Side-chain swaps in a minibinder for a Vibrio cyclophilin-like protein

The target was a cyclophilin TM1367-like domain-containing protein from Vibrio, possibly just one domain of it. The site spread across several strands and the neighbouring loops, mixing exposed backbone, hydrophobic patches and charged side chains. All the structures and binding outcomes here were computed, and none was measured.

The target sequence was: MTQITIRINNIEYSATLNQTDTAQRILSSLPIKGRVRRWGDEIYFPIPLLIDECIEAKTEVEVGDLAYWPPGQAFCVFFGSTPYSHSKKPVAASPVNVFGSLLDLPNQLFDIKDNAQVEIFLA

The starting binder, 83 residues long, was: GKIYQVRNWEKGNKGEPYVLPLKIPENLSEEERKILEEAMKNIQSIMYKEREEAIEKVEEIAEEFENGKITAEEFLEEIKKLQ

A binder loop lay across target W39, Y44 and W69. The binder's first helix ran along target P48, L49 and L50, and its far end reached the target strand carrying K33, G34 and R35. Each mutant was compared with its parent, meaning the best design up to that point.

The first mutant, Q44→V + Y48→K, was predicted to bind far worse. In the parent, these helix residues hydrogen-bonded to the target, Q44 to the backbone of K33 and Y48 to E119. The mutant could not be placed reliably. Valine lacks glutamine's amide, and lysine would bring positive charge near target K33 and R35, so either swap could have been responsible.

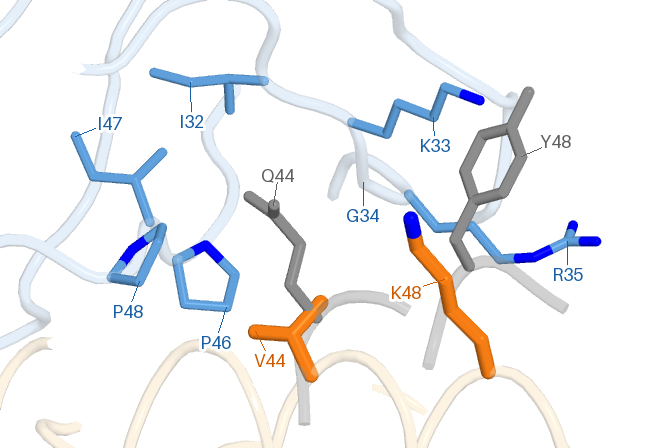
Q44→V + Y48→K near target K33, R35 and P48, with old side chains gray, new ones orange and target residues blue. These views use one predicted model apiece and draw its polar contacts as dashes; some don't hold up in repeat predictions, and the text doesn't count them.

K11→D + R33→Y was also predicted to bind much worse. Binder K11, in the loop, had only grazed target R38, while R33, in the helix, had rested against target L50 and hydrogen-bonded to its backbone. No dependable complex emerged. Losing that bond may have outweighed any relief of repulsion from target R25, though the swaps were not separated.

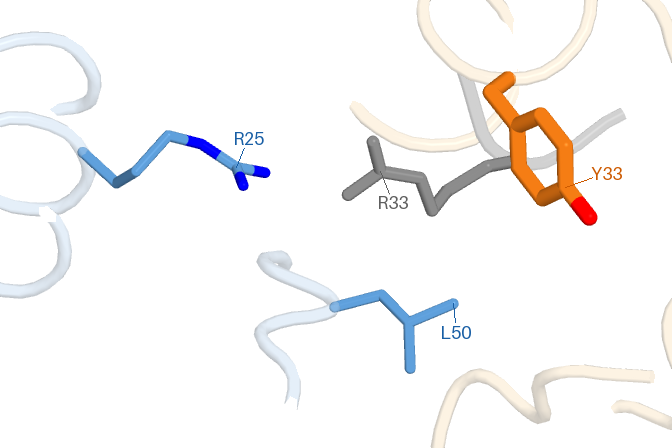
R33→Y beside target R25 and L50.

With Q44→K alone, predicted binding fell sharply. Glutamine had fitted against target K33 and P48, and the lysine mutant had no clear position on the target. A positive charge was probably a poor substitute for a neutral amide so close to target K33.

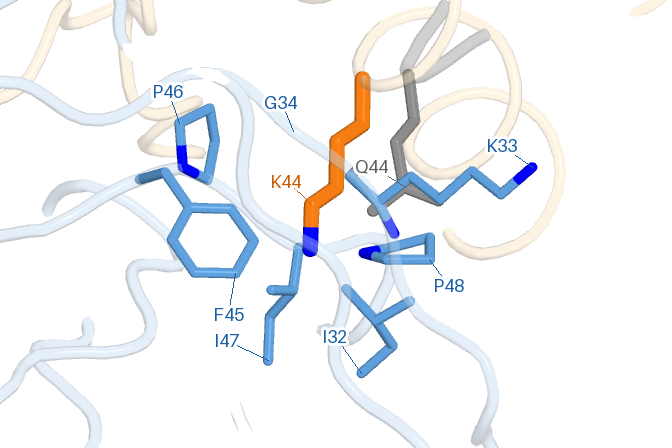
Q44→K laid onto the parent's pose, near target K33, P46 and P48.

Q44→Y was predicted to bind better, and it became the parent. The tyrosine gave up the hydrogen bond to target K33 and lay against target P46, I47 and P48. Aromatic rings pack well on prolines, which plausibly repaid the lost bond.

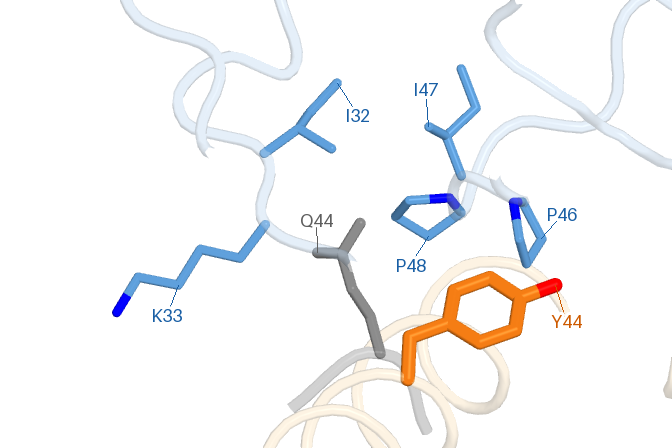
Q44→Y among target K33, P46, I47 and P48.

P21→A + Y44→Q improved predicted binding again and was carried forward. Binder Q44 recovered its bond to target K33. In the binder loop, proline had made no lasting contact, but alanine touched target G72, and neighbouring L22 gained a backbone hydrogen bond to target Q73. This mutant differed from the start only by A21, so the gain over the start belonged to alanine, perhaps because it freed the backbone to settle against the target.

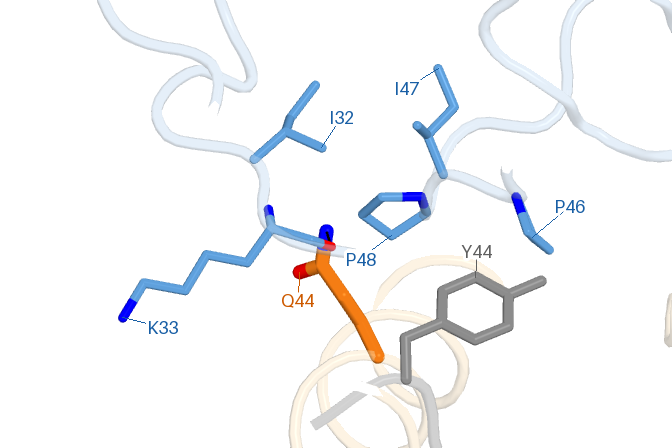
Y44→Q with target I32, K33 and P46 through P48.

Y48→M was predicted to bind worse. Methionine kept the backbone hydrogen bond to target R35 and still touched target G34 and Q117, but it lost tyrosine's packing on K33 and its bond to E119. A flexible chain seemed to cover these strands less well than a broad ring.

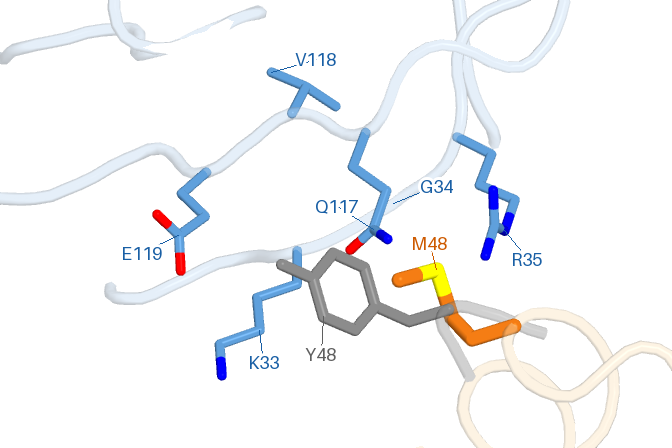
Y48→M against target K33, G34, R35, Q117 and E119.

For L22→Q, the prediction was far worse binding. The backbone bond to target Q73 disappeared, and further along the loop, binder G15 and P17 lost their hold on target W39. Leucine's only listed contact with the target ran through its backbone, so its side chain may have mattered by shaping the loop.

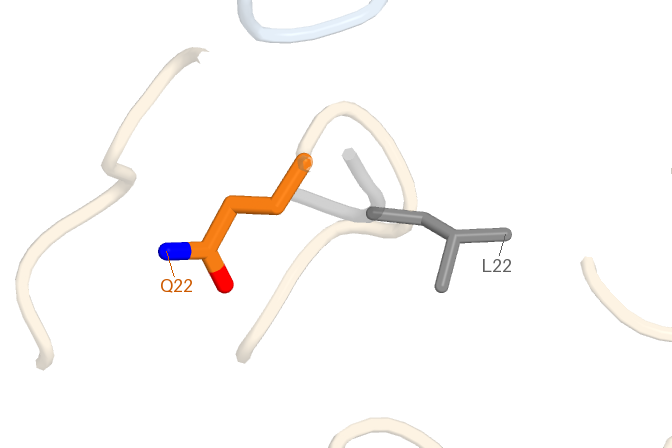
L22→Q, with the parent laid onto the mutant's pose.

The triple mutant E16→L + Q44→H + E50→D was predicted to bind far worse. Binder residue 16 left target Y84 for R37. Histidine lay on target P46, I47 and P48, much as tyrosine had, without the bond to K33. Just past the helix, binder E50 had made a salt bridge with target R35 and a hydrogen bond to N115, and the shorter aspartate hardly reached either. That loss was a plausible cause, but the blame could not be divided.

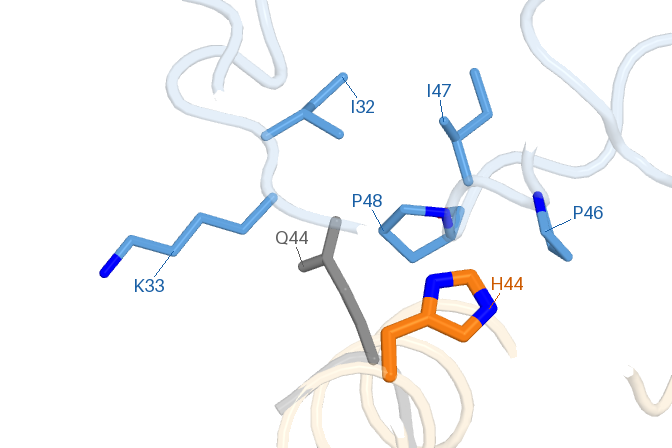
Q44→H near target K33, P46, I47 and P48.

A21→E made predicted binding much worse. The contact with target G72 vanished, the binder shifted, and its G15 and P17 came away from target W39. A spot that accommodated a methyl group apparently could not take a longer, charged side chain.

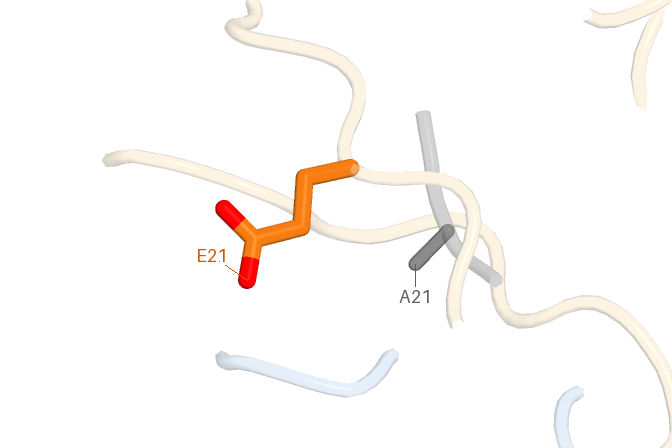
A21→E, with the parent superimposed on the mutant's pose.

The helix swap M40→I was likewise predicted to bind far worse. Methionine had reached across target P48, L49, L50 and Q73, and the mutant gave no trustworthy arrangement. Isoleucine is also hydrophobic, but it is shorter and branches next to the backbone, so reach and shape probably mattered here.

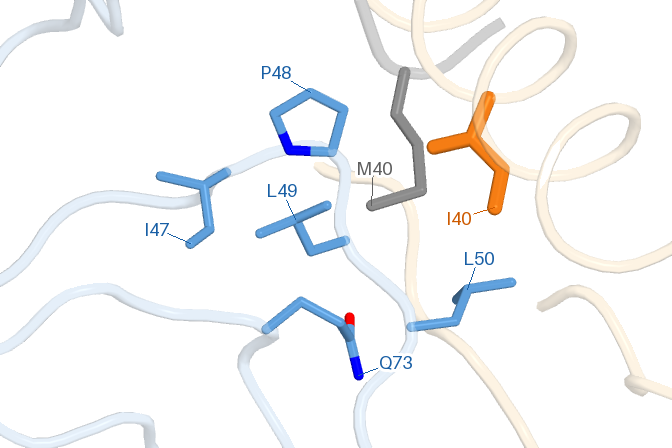
M40→I facing target P48, L49, L50 and Q73.

Y18→E + Y48→F was predicted to bind better and took over as parent. Binder Y18 had leaned on target R37, and glutamate made a salt bridge there while keeping the backbone bond to target Y44. Phenylalanine lost the hydrogen bond to target E119 but preserved the ring's packing. Binder L20 also gained contact with target R37 and P46. The charge pairing was an attractive explanation, although neither swap was tested alone.

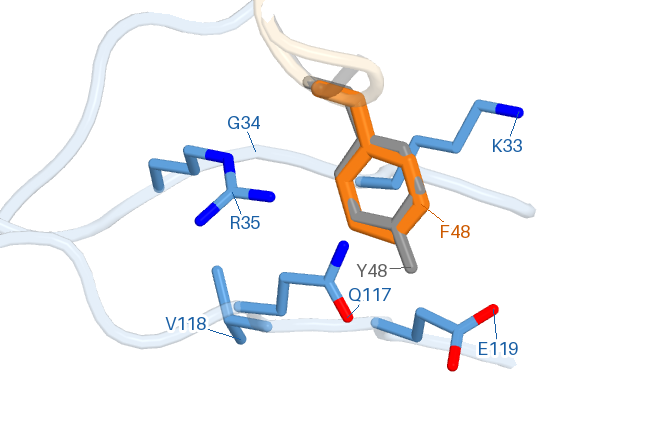
Y48→F over target K33, G34, Q117 and E119.

Predicted binding became far worse with E18→Y + V19→G. The first swap removed the charge that paired with target R37, and the second removed a valine that only brushed target W69, P71 and G72. The mutant had no reliable placement. Earlier parents had tolerated Y18, so suspicion fell on glycine loosening the loop, but that remained an inference.

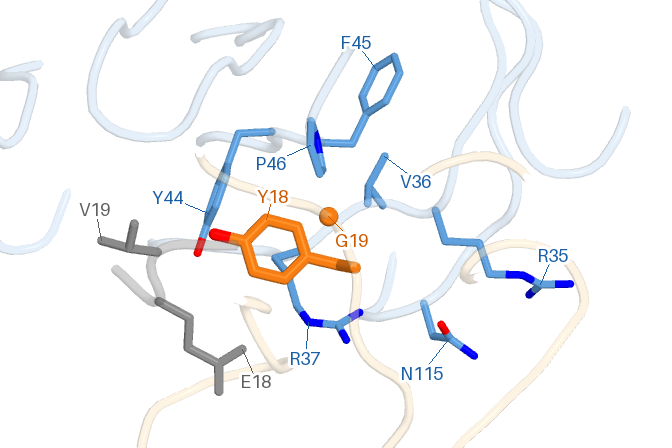
E18→Y + V19→G laid onto the parent's pose, near target R37, Y44 and P46.

L22→Y was predicted to bind much worse. Leucine had made the backbone bond to target Q73, and with tyrosine no convincing complex formed. The contacts did not explain why, but both a polar amide and a bulky ring had now failed here, suggesting that the loop depended on leucine's hydrophobic shape.

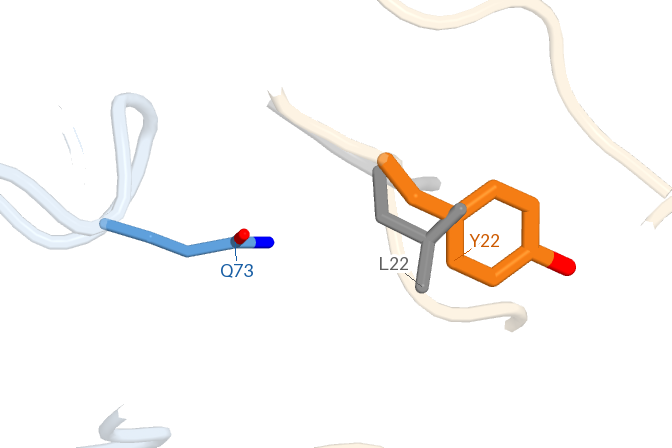
L22→Y placed on the parent's pose, beside target Q73.

E16→D + I24→R left predicted binding about the same, so the parent stayed. Aspartate remained on target Y84 and hydrogen-bonded to it. Arginine traded isoleucine's packing on target L50 for a salt bridge with target D52 and a bond to the backbone of I51. However, the binder shifted, and its E18 lost the salt bridge to target R37 while L20 lost its packing. The gains and losses appeared to cancel.

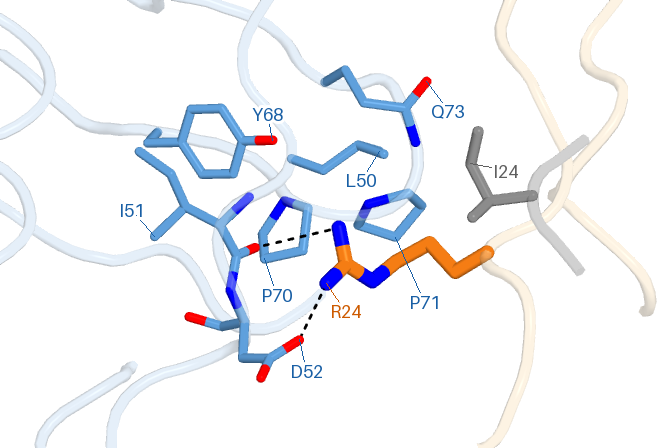
I24→R near target L50, I51, D52 and P70.

F48→Y + K49→E + K69→E was predicted to bind better, and all three swaps were kept. Tyrosine restored the hydrogen bond to target E119 and added a backbone bond to Q117, while binder M47 gained one to target R35. Binder E49 only skimmed R35, where lysine had made no stable contact, and position 69 had no lasting contact before or after. The hydroxyl may have helped, as may reversing the charge near a basic patch, but their shares were unknown.

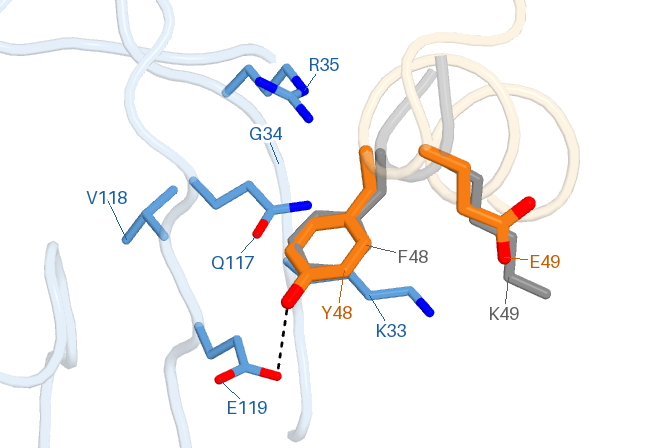
F48→Y + K49→E beside target K33, R35, Q117 and E119.

With Y48→K + E50→G, the binder was predicted to bind far worse. The swaps removed both the ring that covered the target strands and the carboxylate that engaged target R35 and N115, and no credible pose remained. Either loss could have been costly, and lysine again brought positive charge toward a basic surface.

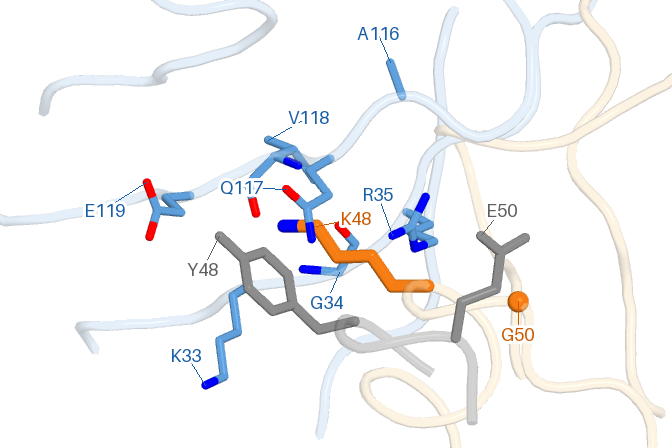
Y48→K + E50→G laid onto the parent's pose, near target K33, R35, Q117 and E119.

The best design overall was therefore the one produced by F48→Y + K49→E + K69→E. It differed from the start by Y18→E + P21→A + K49→E + K69→E and was predicted to bind far better, with a confidently modelled interface.

Its sequence was: GKIYQVRNWEKGNKGEPEVLALKIPENLSEEERKILEEAMKNIQSIMYEEREEAIEKVEEIAEEFENGEITAEEFLEEIKKLQ

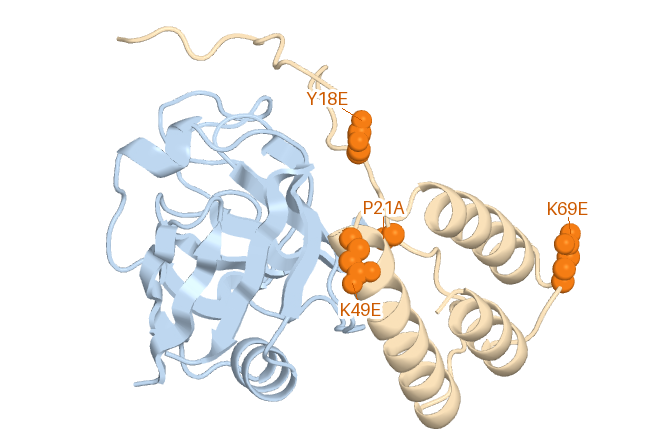
The whole final complex, with the target pale blue, the binder pale orange and side chains that differ from the start as orange spheres.

In the binder loop, the predictions favored a backbone lying close enough to hydrogen-bond through G15, E18 and L22 to target W39, Y44 and Q73, with binder P17 against the target's aromatic rings. That arrangement went with a small alanine at 21 and leucine at 22. Glutamate at 18 suited the neighbourhood of target R37, although its salt bridge did not persist in the final model.

Along the binder helix, they favored methionine at 40 against target P48 and L50, accompanied by binder R33 and the never-varied E37, both bonded to the backbone of L50. Position 44 took either glutamine for hydrogen bonding or tyrosine for packing, and tyrosine did better in the direct comparison. Position 48 preferred an aromatic ring, and every parent kept glutamate at 50, long enough to reach target R35.

The predictions argued against proline or glutamate at binder position 21, glutamine or tyrosine at 22, isoleucine at 40, lysine at 44 and methionine at 48. With less certainty, because these swaps came in combinations, they also discouraged glycine at 19, tyrosine at 33, lysine at 48 and a shorter side chain at 50.